Target, an ArpU family transcriptional regulator: MEQLAFFPEITNEEYKDIQREVAKALLNYRALKVRMINQEECAAENISSPFVEIRNTKKIKDIKYIQMKRALEHALDPEQREIIERKYLNNGLMSDKAVKAQMMMENNWFYTQKRHAIMALAEALLII

Starting design, a 64-residue minibinder: MSEETRKKFVELRQIAYEALTERAPGDPALQKRYPAIYRRISRKAVRTGDVDAGIAQLKRELAQ

In silico complex, binder last:
């Protein structure tokens, strides 16, 4: 008997890999935000960067910044966005327990929304 | 969502969280009630896009 091919939901193991890659991109985005602010300052002051440039990676870093910024602005609802901001972006990596408490969310709802946020970002960033 | 709108949702939550942490210690009824009020108002604000109305409603209900 030929079984109909369902495209199964992702496995827990796959989700862990996806979450790891999205978390890496989010933590890197913290530095990219500061980098963009500094670039804008140099442009406004009509100067080049006052620090030595060892590697010329500007184009890819500008693209990574823009893509993550766009994903955060457009792929997430307000609860999902705030989970990501508190967990990864505000002060470094915060525990899920602390984020859930600060957001006054019930356990099941928190983890459902966090999973949806991670998957939405993964999709928007072409990770999956 | 715009940065301005995101900041208003942060404000909405902060108002409820401060009420919870200031008034609800030792009060299990408030520990259930304040998050429930916040969640209902927040979800309505998401649906309507009117976060300012949500903030005003939250302040009224927390004052009761």
């Amino acid at each position: 008997m030929e079984q109909l091919a369902f495209f199964p939901e992702i496995t827990n193991e796959e989700y862990k890999d996806i979450q790891r890659e999205v978390a890496k991109a989010l933590l890197n985005y913290r530095a990219l935000k500061v980098r963009m602010i500094n670039q804008e300052e140099c442009a406004a002051e009509n100067i080049s960067s006052p620090f030595v440039e060892i590697r010329n990676t500007k184009k890819i870093k500008d693209i990574k910044y823009i893509q993550m910024k766009r994903a955060l602005e457009h792929a997430l609802d307000p609860e999902q966005r705030e989970i990501i901001e508190r967990k990864y972006l505000n002060n470094g990596l915060m525990s899920d327990k602390a984020v859930k408490a600060q957001m006054m969310m019930e356990n099941n709802w928190f983890y459902t929304q966090k999973r949806h946020a991670i998957m939405a970002l993964a999709e928007a960033l072409l990770i999956i | 969502m715009s940065e301005e709108t995101r900041k208003k949702f942060v404000e909405l939550r902060q108002i409820a969280y401060e009420a919870l942490t200031e008034r609800a210690p030792g009060d299990p009824a408030l520990q259930k009630r304040y998050p429930a009020i916040y969640r209902r108002i927040s979800r309505k604000a998401v649906r309507t896009g009117d976060v300012d109305a949500g903030i005003a409603q939250l302040k009224r209900e927390l004052a009761q």

The site spanned two stretches of the target. One, from E73 to R86, was mostly helical and highly charged, with P78 lying among E79, R81, E82 and E85. The other, from A101 to E106, ran from a helix into a loop and included M103, M104 and M105. The binder met them with its N-terminus and first two helices.

All structures and binding effects here were computed, not measured, and may be mistaken. Each variant was compared with the incumbent, the best design up to that point, and its swap was carried forward only where stated.

## Variant 1: R13Y

R13Y, in binder helix 1, ranked far lower than the starting design. The arginine had packed against target E82 and M103 and formed a salt bridge with E82, despite the like charge of target R86 nearby. The variant could not be placed reliably, perhaps because a neutral ring cannot replace that charge pairing.

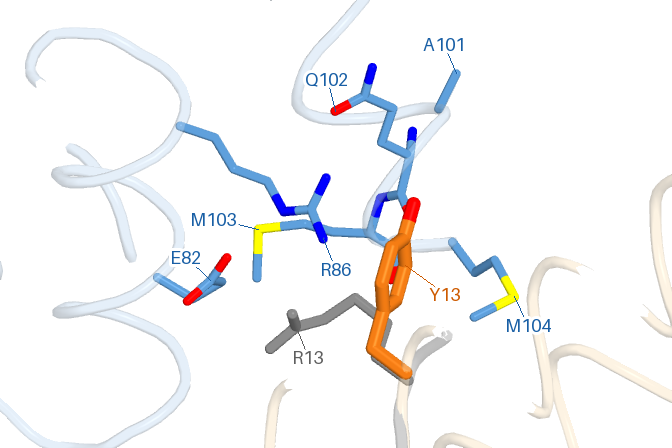
R13Y laid onto the earlier pose, with the old side chain gray, the new one orange and target residues, including E82, R86 and M103, blue. Throughout, dashed lines are the polar contacts of just the one model drawn; the text counts only contacts that most of the models share.

## Variant 2: A16I

A16I, also in helix 1, was predicted to impair binding severely. The alanine had rested against target M104, and no dependable pose emerged with isoleucine. A larger, branched side chain may not have fitted there.

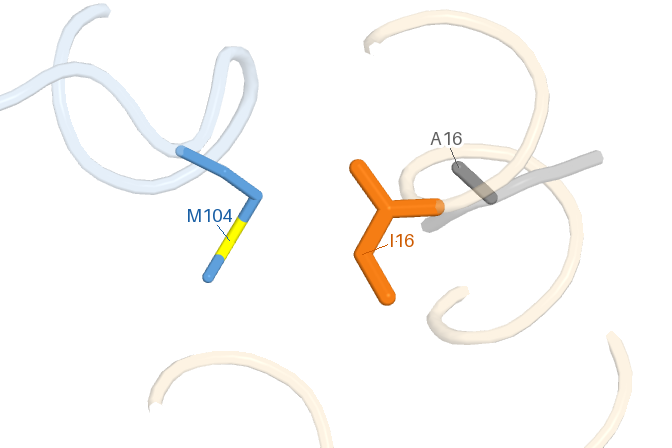
A16I beside target M104.

## Variant 3: R43L

In helix 2, R43L was predicted to be highly damaging. The arginine had only grazed target W109, yet the leucine variant's placement was uncertain. So faint a contact did not explain the loss.

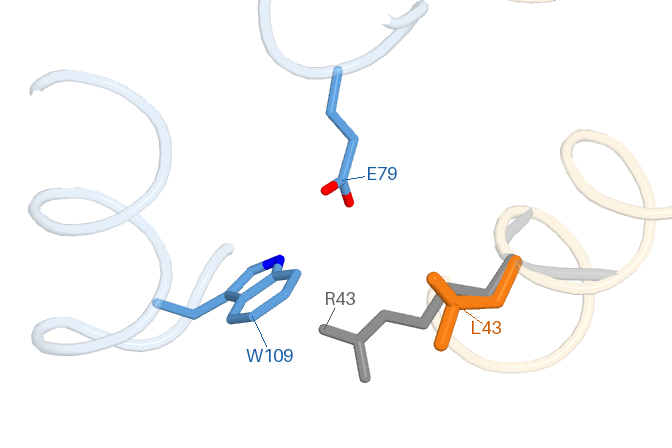
R43L on the earlier pose, with target E79 and W109.

## Variant 4: L20A

The helix 1 swap L20A greatly underperformed in silico. Leucine had lain against target M104, and the variant lacked a trustworthy pose. Alanine was probably too short to keep that hydrophobic contact.

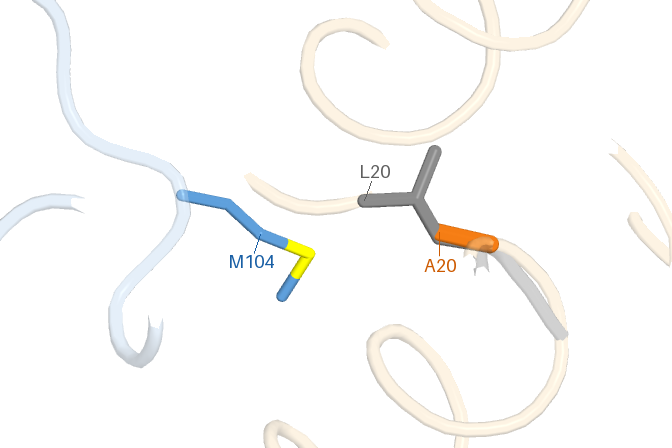
L20A overlaid on the earlier pose near target M104.

## Variant 5: A16T

A16T ranked far below the incumbent. Alanine's fit against target M104 gave way to an unresolved binding mode. Threonine and isoleucine both branch at the beta carbon, which adds bulk near the backbone and suits helices less well, so either effect could underlie both results.

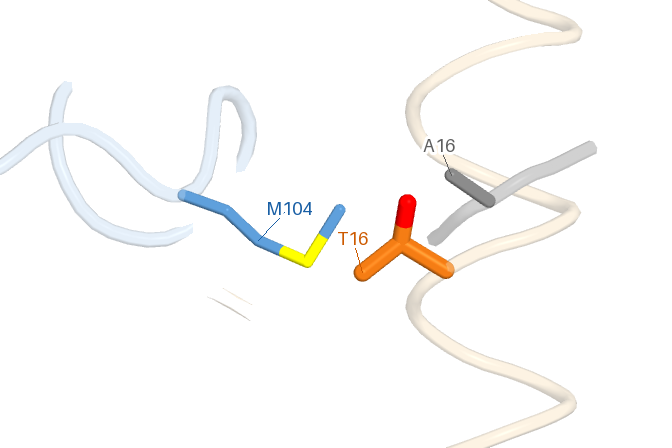
A16T and target M104.

## Variant 6: R43V

R43V was predicted to diminish binding, though less severely than R43L. Again no reliable pose was obtained, and arginine's marginal contact with target W109 offered little explanation. Both hydrophobic replacements removed a positive charge, which may have mattered near an acidic part of the target.

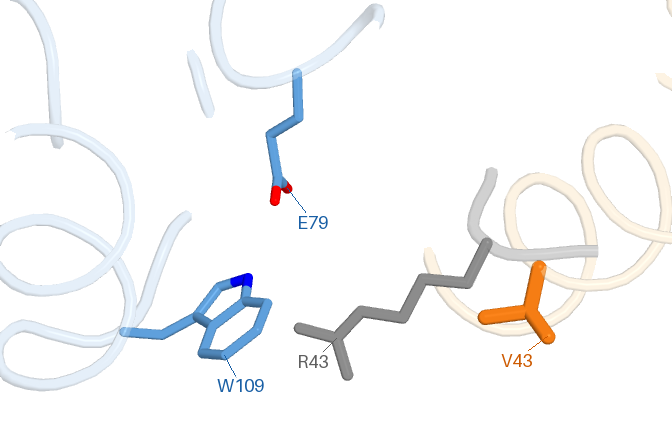
R43V with target E79 and W109.

## Variant 7: V46D

V46D, in helix 2, was predicted to impair binding strongly. Valine had packed against target P78, whereas the aspartate variant had no well-defined placement. A carboxylate is costly to strip of water and was probably a poor partner for the nonpolar proline ring.

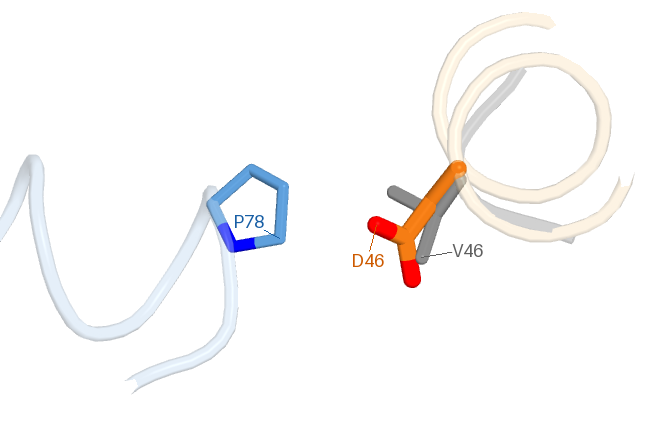
V46D laid onto the earlier pose beside target P78.

## Variant 8: R13K

R13K ranked much lower than the incumbent. Lysine kept the charge, but no credible pose preserved the contacts with target E82 and M103. Arginine's longer reach and broader hydrogen-bonding group therefore seemed to matter too.

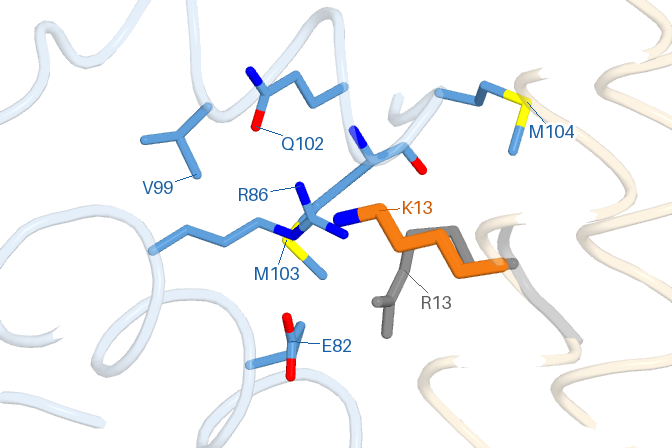
R13K on the earlier pose, near target E82, R86 and M103.

## Variant 9: R13G

R13G underperformed by a wide margin in silico. It removed the side chain that had spanned target E82 and M103, leaving the binder's position uncertain. Glycine's flexibility may also have weakened helix 1.

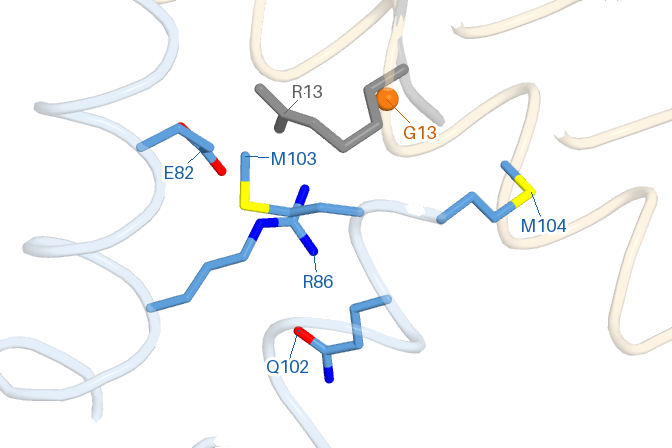
R13G with target E82, R86 and Q102 to M104.

## Variant 10: Y38M

The helix 2 swap Y38M was predicted to diminish binding sharply. Tyrosine had leaned on target M104, and the methionine variant could not be positioned with confidence. Aromatic rings pack well against methionine, and a flexible chain may have been a poor substitute.

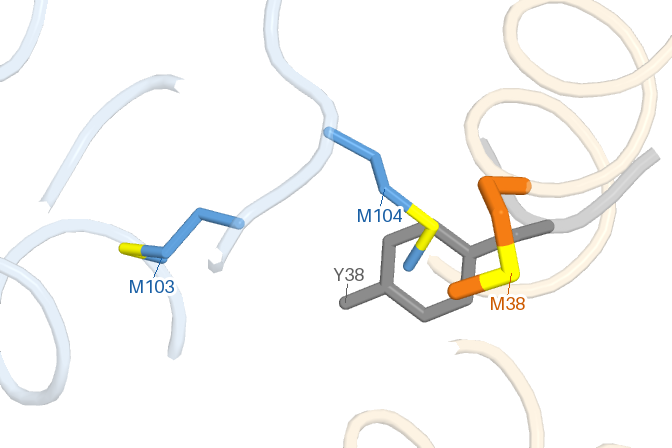
Y38M overlaid on the earlier pose, with target M103 and M104.

## Variant 11: R6F

R6F, in helix 1, was predicted to boost binding greatly, and this variant became the incumbent. Arginine had formed a salt bridge with target E82 but had also pressed against the like-charged target R81. Phenylalanine packed against target R81, E82 and E85, probably relieving repulsion while covering the carbon stems of those side chains.

Elsewhere, binder E3 gained a salt bridge with target R81, although it also approached the like-charged target E73, and binder V10 met target E82. Binder M1 lost its packing with target R81, and binder R13 no longer lay close to target R86. These shifts may have contributed.

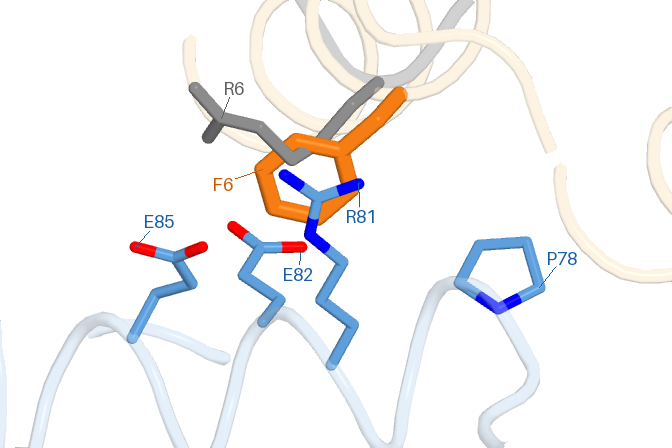
R6F among target P78, R81, E82 and E85.

## Variant 12: Y17E

Y17E, in helix 1, ranked far lower than the new incumbent. Tyrosine had covered target A101, Q102 and M104, whereas glutamate formed a salt bridge with target R86. Binder V10 also lost its packing with target E82, binder R13 a salt bridge with target E79, and binder Q14 a hydrogen bond to target R86, which again lay near R13. The new ion pair apparently could not repay these losses.

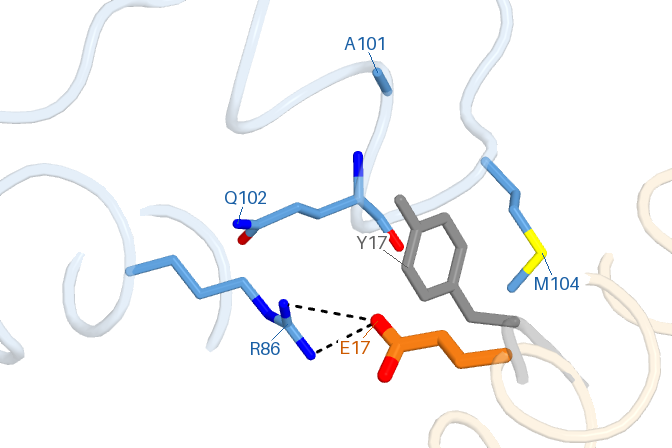
Y17E with target R86, A101, Q102 and M104.

## Variant 13: V10S

The helix 1 swap V10S was predicted to impair binding. Serine replaced valine's packing against target E82 with a hydrogen bond to it. Binder M1 regained contact with target R81, but binder R13 lost its bonds to target E79 and the M103 backbone and sat near target R86. Valine may thus have helped to hold R13 in a favorable arrangement.

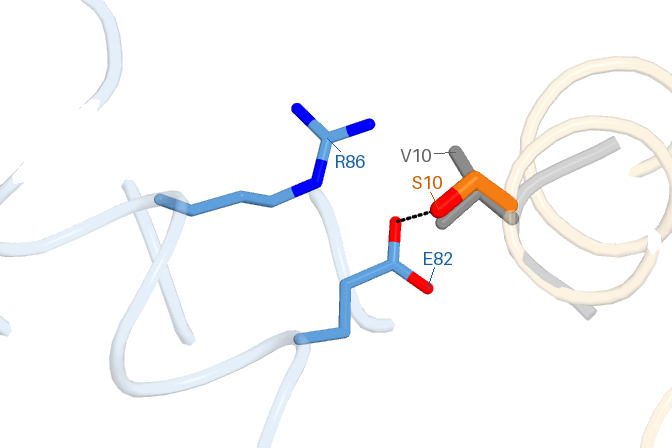
V10S beside target E82 and R86.

## Variant 14: P35I

P35I, in helix 2, outperformed the incumbent in silico and was carried forward, giving R6F+P35I. Proline had scarcely reached target M104, while isoleucine packed against it. Fuller hydrophobic cover of that methionine was the likely benefit.

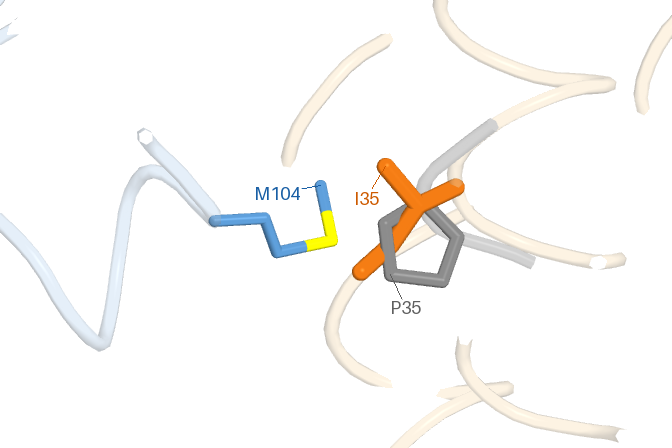
P35I next to target M104.

## Variant 15: R13M

R13M was predicted to be severely damaging. In the incumbent, arginine formed salt bridges with target E79 and E82, packed against E82 and M103, and hydrogen-bonded to the M103 backbone. Methionine instead touched target A101, with the binder in a different pose. As with tyrosine, lysine and glycine, the result suggested that arginine's particular polar contacts helped set the binding orientation.

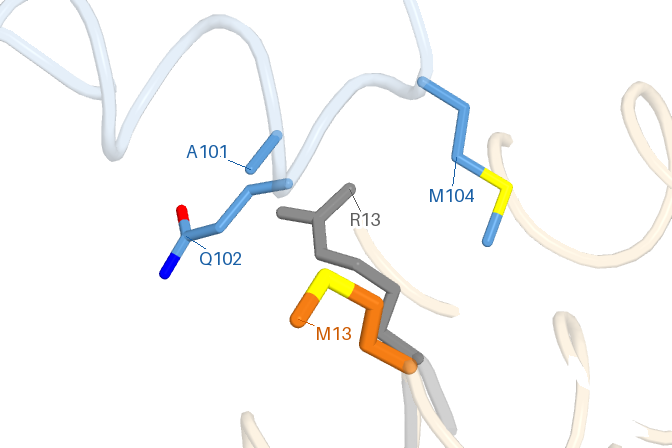
R13M with the old binder laid onto the new pose, near target A101, Q102 and M104.

## Variant 16: Y38F

Y38F was predicted to improve binding and joined the incumbent. Both rings packed against target M104, so the contacts alone did not explain the gain. Together with Y38M, it suggested that the ring was the useful part and that the polar hydroxyl carried a cost.

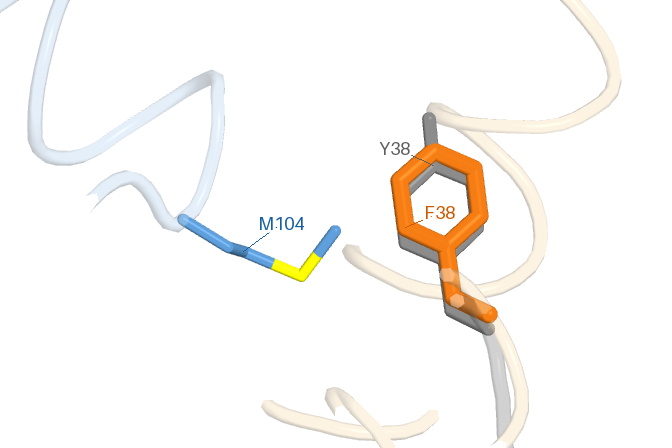
Y38F beside target M104.

## Variant 17: F38H

F38H was predicted to be tolerated, ranking about level with the incumbent, which kept F38. Histidine only brushed target M104, where phenylalanine had packed against it. Since methionine had fared poorly here, a flat ring may have mattered more than close contact or hydrophobicity.

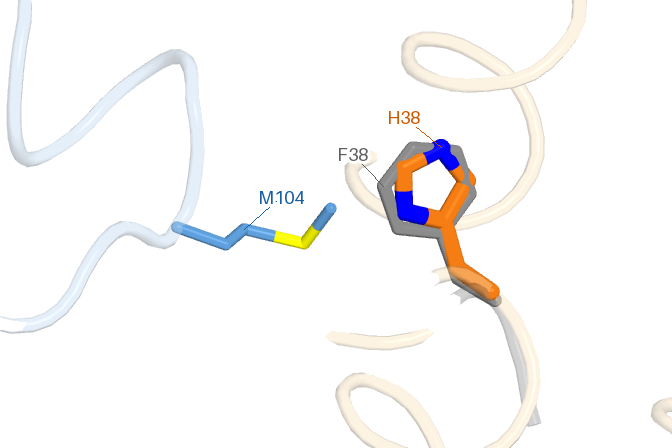
F38H and target M104.

## The resulting design

The best design overall was R6F+P35I+Y38F, which ranked far higher than the start and had a confidently predicted interface.

Its sequence: MSEETFKKFVELRQIAYEALTERAPGDPALQKRYIAIFRRISRKAVRTGDVDAGIAQLKRELAQ

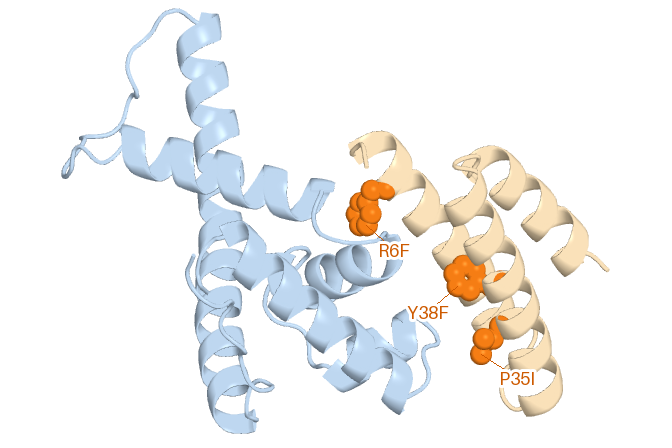
The whole final complex, with the target pale blue, the binder pale orange and the side chains that differ from the start as orange spheres.

Along the target's charged helix, the predictions favored arginine at binder position 13, linking target E79, E82 and the M103 backbone. They also favored nonpolar packing beside it, with phenylalanine at 6 across target R81, E82 and E85, and valine at 10 against E82. Around target M104, they favored a largely hydrophobic enclosure built from a small alanine at binder position 16, tyrosine at 17, leucine at 20, isoleucine at 35 and a ring at 38, either phenylalanine or histidine.

The predictions argued against replacing binder R13, even with lysine, adding branched bulk at 16, shortening L20, or trading packing for a polar bond at 10 or 17. In the starting design, they also disfavored aspartate at 46, facing target P78, and, for less clear reasons, leucine or valine in place of binder R43.